Client: The target is a NusG-like N-terminal domain-containing protein from Candidatus Cloacimonadota.

Target sequence: MATNKPIEVDELFGELIPAENDQKWEVIYTKPKREKKLAEYSKRNKINYFLPLKDSIRKYGNREVKFTKPLFPGYIFIKHSPQQKQKLIISGHIVNFLRVQDEKSLLKDLQQIYISRTQRYDLRKHEYLEKGIKVRIIAGSLVGMEGVVSDKSKLNEVILKVNILKQAVSVTVDPNQVEIIRK

Starting minibinder sequence: DKYDRLIRAFNAFKEAARRAMRETKDPEEIYEAARKSPEFREFLRALREYSGVSSEEAREIAESLLDIMIYSGGGILFYLIAAHMFAELRNR

Consultant: Every structure and outcome here comes from computational prediction, and none is backed by a binding measurement.

Client: The first step is R92I in the binder. True or false: this variant binds less tightly than the starting design.

Consultant: False; predicted binding is roughly equal. R92 is the binder's last residue, in a loop, and neither arginine nor isoleucine makes steady contact with the target. The starting design remains the reference, meaning the best design so far, on which each new substitution is made.

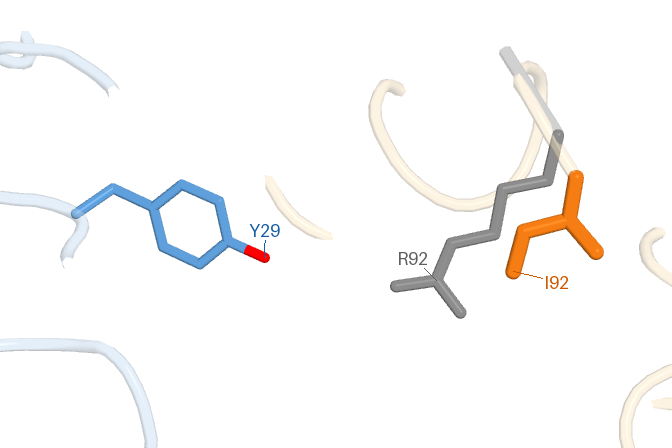
R92I is shown with target Y29, with the old side chain in gray, the new one in orange and target residues in blue. In every panel, a dashed line is a polar contact in that particular model; the text follows the consensus of the predictions, so the two can differ.

Client: What does S72L do to binding?

Consultant: It is predicted to weaken it. Binder S72, in helix 4, rests against target I113. Leucine keeps that contact and also reaches target D109, but the binder shifts its pose. A greasy side chain might seem a natural partner for an isoleucine, yet the shift suggests there is too little room for one this large. The serine stays.

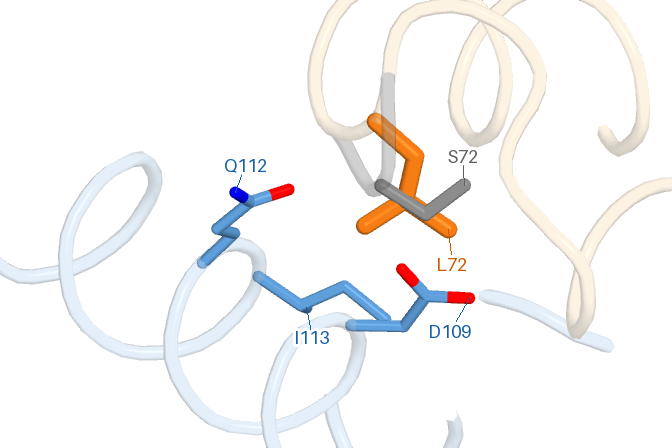
S72L is shown with target D109, Q112 and I113.

Client: How should S72W be ranked against the reference?

Consultant: Far below it in predicted binding. Where serine touches target I113, tryptophan spreads over D109, Q112 and I113, and the pose moves again. Binder S64, D67 and I68 pick up packing against target P73, K54 and L71, respectively, while binder Y71 loses target S116. The added contacts do not rescue the design. Taken with leucine, this suggests that bulk at position 72 pushes helix 4 out of its preferred seat.

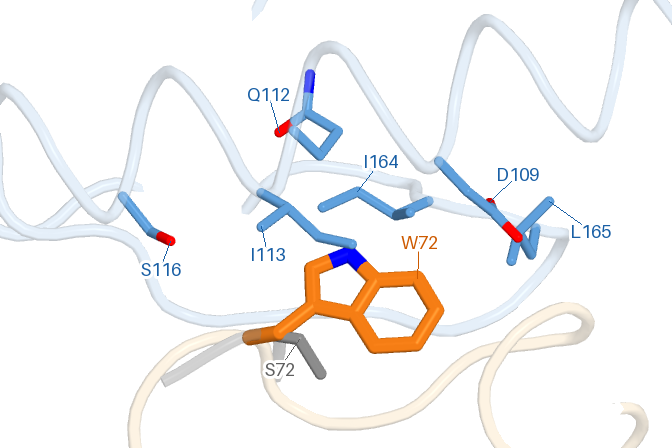
S72W is shown with target residues including D109, Q112, I113 and S116, with the old binder laid onto the new pose.

Client: Is I81A tolerated without loss of affinity?

Consultant: No, predicted affinity drops. I81, in binder helix 5, packs against target Y75, which alanine only grazes. The pose shifts, with binder L77 gaining contact with target V27 and binder E88 losing target Y29. The tyrosine ring probably needs a hydrophobic partner long enough to reach it, so isoleucine is kept.

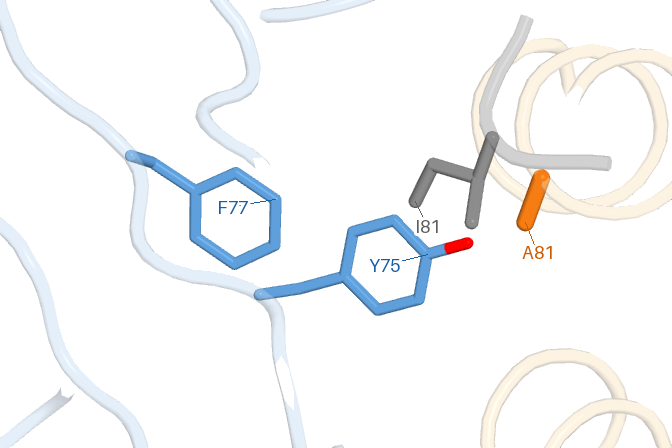
I81A is shown with target Y75 and F77.

Client: True or false: the M85W variant binds less tightly than the reference.

Consultant: True, it is predicted to bind less tightly. M85 lies a turn further along helix 5 and also leans on target Y75. Tryptophan still touches that ring, but it finds no new partner and the binder moves. A plausible reading is that flexible methionine adapts to this surface better than a broad, rigid ring does. The reference is unchanged.

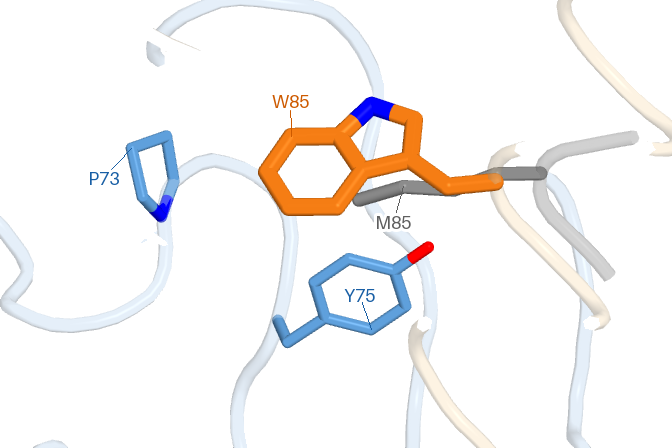
M85W is shown with target P73 and Y75.

Client: What does D67R do to binding?

Consultant: It strengthens binding in the prediction. D67, in binder helix 4, forms a salt bridge with target K54 and packs against target L71 and F72. Arginine keeps the hydrophobic contacts and packs against K54 too, but replaces the salt bridge with two positive charges close together.

Client: Shouldn't those repel?

Consultant: Ordinarily, yes, and the contacts don't fully explain the gain. Arginine's long chain may suit the neighboring nonpolar surface, and a salt bridge exposed to water is often worth little. D67R is carried forward as the new reference.

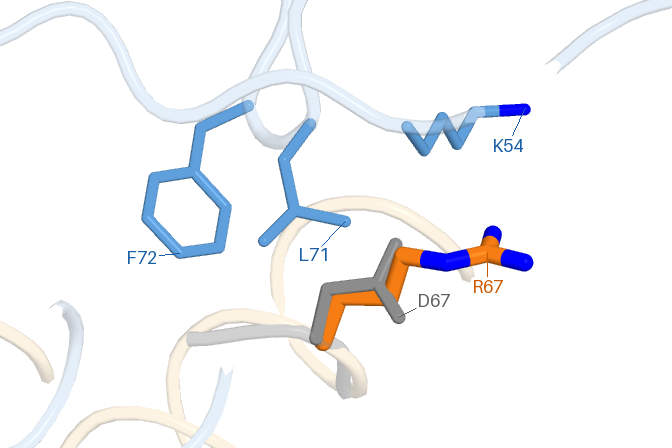
D67R is shown with target K54, L71 and F72, with the old binder laid onto the new pose.

Client: Where should S64T be ranked against that reference?

Consultant: Above it in predicted binding. Binder S64, also in helix 4, only brushes F72 and P73 in a target loop, whereas threonine packs against both. It keeps serine's hydroxyl and adds a methyl group, which probably fills a small gap beside these nonpolar rings. The reference now carries both S64T and D67R.

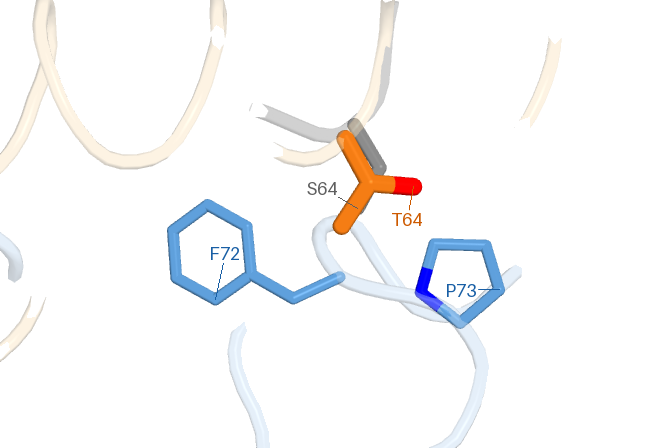
S64T is shown with target F72 and P73.

Client: Is E88L tolerated without loss of affinity?

Consultant: Yes, with predicted affinity essentially unchanged. In the current reference, E88 sits toward the end of binder helix 5, making only glancing contact with target Y29 and N96. Leucine does pack against Y29, but this contact at the rim of the interface seems to add little. The substitution is not kept.

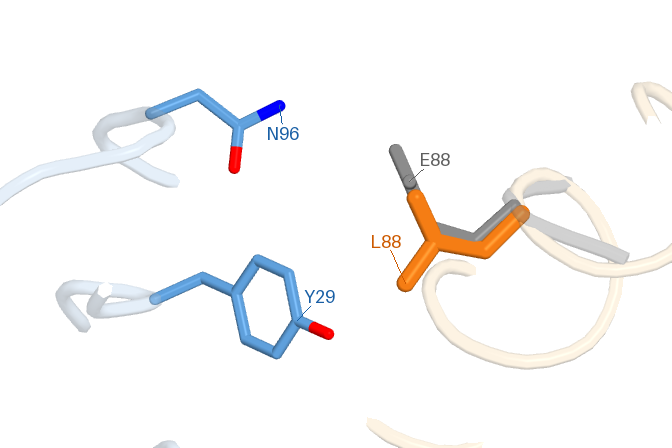
E88L is shown with target Y29 and N96.

Client: True or false: the L77E variant binds less tightly than the reference.

Consultant: True, and the predicted loss is large. Binder L77, early in helix 5, packs against target V27, F77 and D109, and shares a hydrogen bond with D109 that involves the backbone. With glutamate, the prediction finds no reliable placement for the binder, so there are no new contacts to interpret. The likely problem is putting a polar group into a mostly hydrophobic site, perhaps compounded by repulsion from D109. Leucine stays.

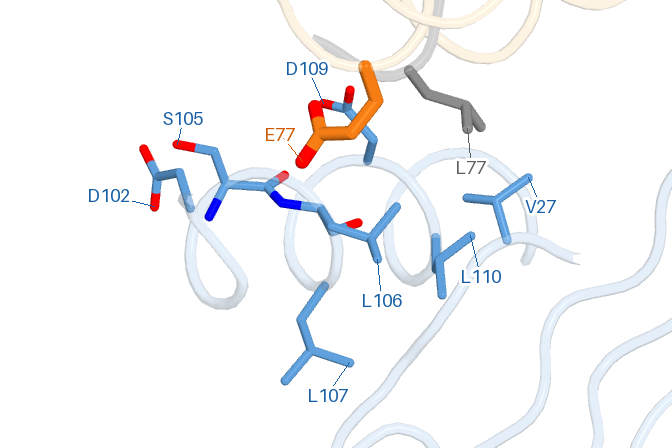
L77E is shown with target residues including V27, L106, D109 and L110, with the variant laid onto the earlier design's pose.

Client: What does A12R do to binding?

Consultant: Nothing notable; predicted binding holds steady. Position 12 is in binder helix 1, away from the target, and neither alanine nor arginine makes lasting contact. The added charge has no partner across the interface, and the reference keeps its alanine.

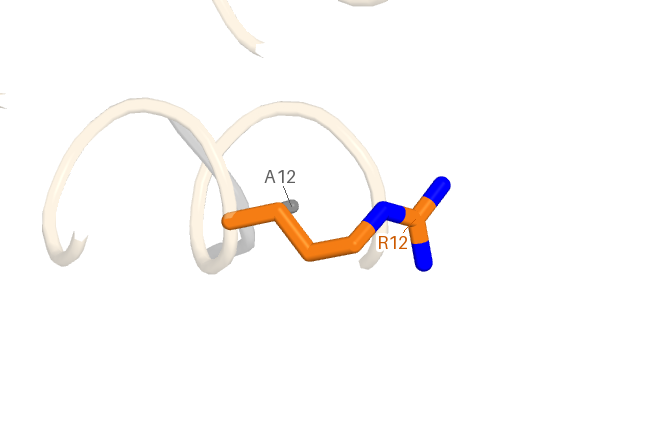
A12R is shown with no target residue close enough to be drawn.

Client: How does Y71E rank against the reference?

Consultant: Below it, by prediction. Binder Y71, in helix 4, spans target L71, I113, S116 and R117, with hydrogen bonds involving backbone atoms to I113 and S116. Glutamate still touches target L71 and I113 and hydrogen bonds to S116, but loses the packing on S116 and R117 and the backbone bond to I113. It forms no salt bridge with R117, despite their opposite charges. The broad aromatic ring appears to cover this patch better, and it is retained.

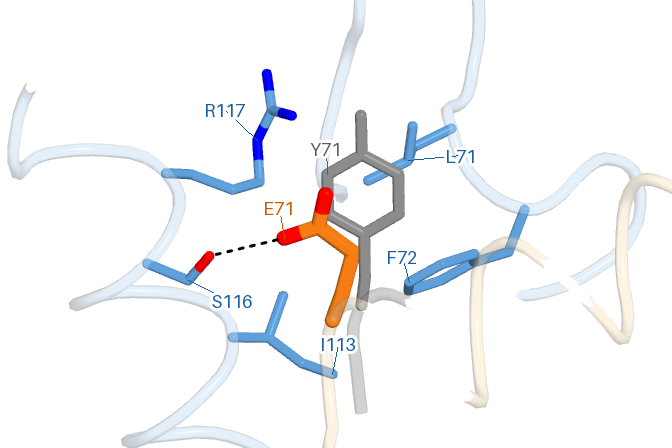
Y71E is shown with target L71, F72, I113, S116 and R117.

Client: Is D26N tolerated without loss of affinity?

Consultant: Yes, the modelled affinity is about the same. D26 lies in a binder loop, and neither it nor the uncharged asparagine touches the target consistently. Elsewhere, binder L77 gains a contact with target L106, with no evident benefit. The reference stands.

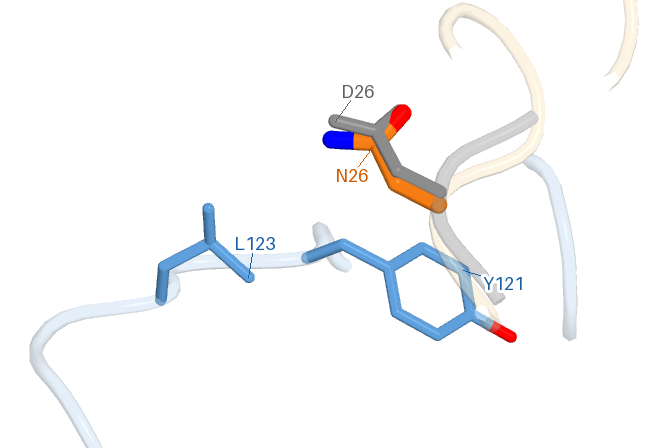
D26N is shown with target Y121 and L123.

Client: True or false: the L44M variant binds less tightly than the reference.

Consultant: False; the two are expected to bind about equally. L44 belongs to binder helix 3, and methionine is a similarly sized hydrophobic replacement. Neither has a steady partner on the target, so the interface has little reason to respond. This substitution is not carried forward.

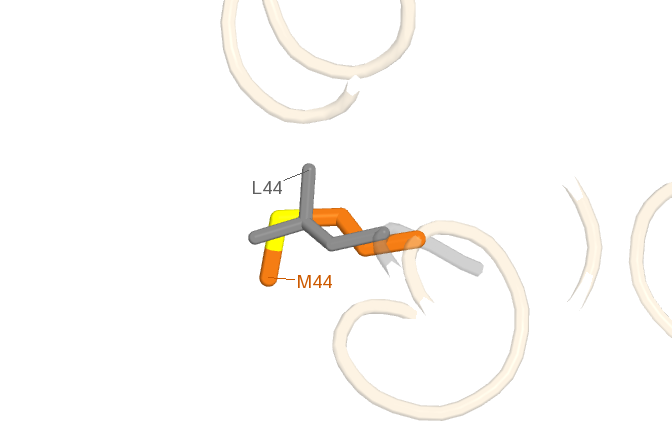
L44M is shown with no target residue close enough to be drawn.

Client: What does H84Q do to binding?

Consultant: It weakens predicted binding. H84, in binder helix 5, packs against target Y29, Y75 and L98 and hydrogen bonds to Y75. Glutamine keeps L98 but lets go of both tyrosines, bonding to target N96 instead. Binder L80 gains packing on target L98, and binder E88 on target Y29, without making up the difference. Histidine's flat, polar ring seems better matched to the tyrosines, so it stays.

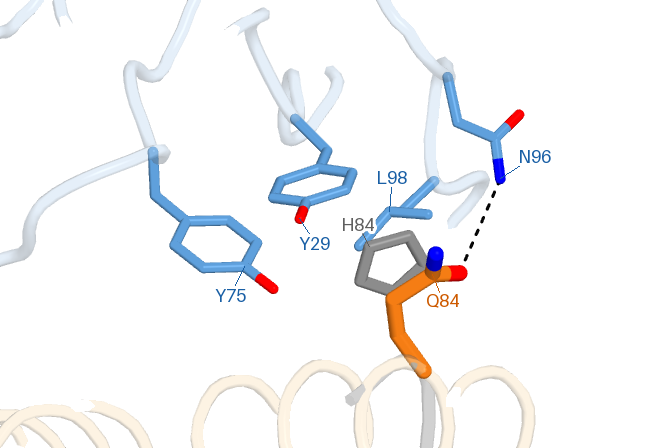
H84Q is shown with target Y29, Y75, N96 and L98.

Client: How should L77N be ranked against the reference?

Consultant: Far below it in the prediction. Binder L77 sits against target V27, F77 and D109, but with asparagine no dependable binding arrangement emerges. Asparagine is uncharged and close to leucine in size, so charge alone cannot account for both this result and that of glutamate. The shared cause is probably the loss of a hydrophobic anchor. Leucine is retained.

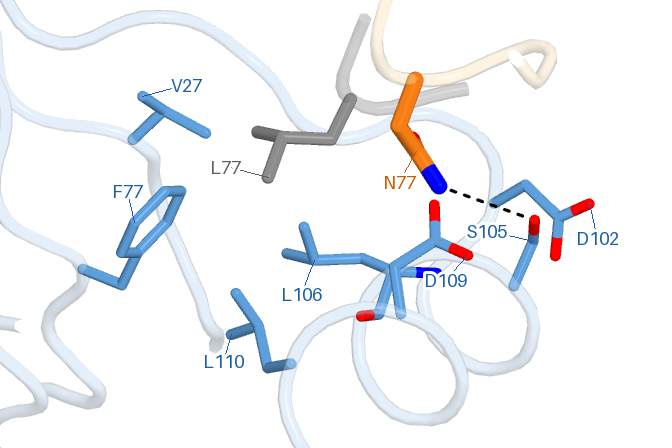
L77N is shown with target residues including V27, F77, L106 and D109.

Client: Is H84I tolerated without loss of affinity?

Consultant: No, predicted affinity falls sharply. Isoleucine keeps only target L98, giving up histidine's packing on target Y29 and Y75 and its hydrogen bond. The pose shifts, binder T64 loses target F72, and binder I81 loses target V27. Neither a polar chain nor a branched hydrophobic one replaces histidine, which suggests that its ring shape and hydrogen bonding work together here. The reference is kept.

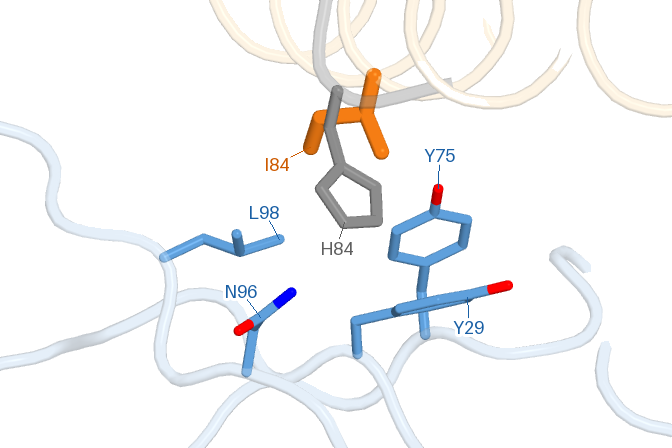
H84I is shown with target Y29, Y75, N96 and L98.

Client: Which design is best overall?

Consultant: The one carrying S64T and D67R. It ranks far above the starting design in predicted binding, and its interface is modelled with confidence.

Final sequence: DKYDRLIRAFNAFKEAARRAMRETKDPEEIYEAARKSPEFREFLRALREYSGVSSEEAREIAETLLRIMIYSGGGILFYLIAAHMFAELRNR

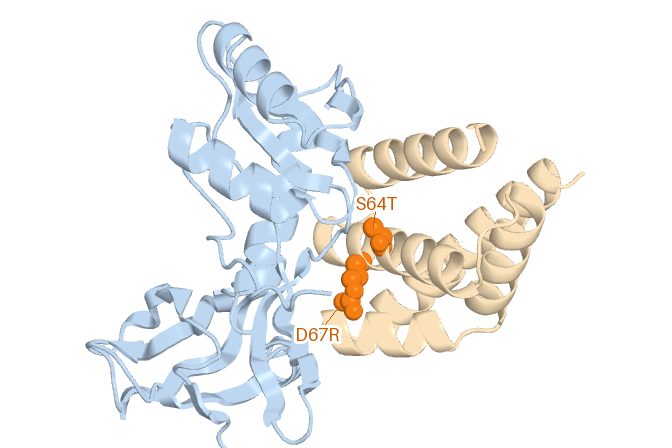
The whole final complex is shown with the target in pale blue, the binder in pale orange and the side chains that differ from the start as orange spheres.

Client: So what does this target want from a binder?

Consultant: The predictions favor a close fit from helices 4 and 5. On binder helix 5, they favor hydrophobic L77 against target V27 and F77, histidine at 84 against target Y29, Y75 and L98, and I81 and flexible M85 on target Y75. On binder helix 4, they favor aromatic Y71 across the target patch around I113, a small residue at 72, and threonine at 64 against target F72 and P73. Arginine is preferred to aspartate at 67, despite nearby target K54. Binder I68, I76 and L80 also make contact, though their alternatives are untested.

The substitutions tried at binder positions 12, 26, 44, 88 and 92 make little predicted difference. The predictions argue against bulk at 72, tryptophan at 85, shrinking 81 to alanine, glutamate at 71, giving up the histidine at 84, and polar or charged side chains at 77.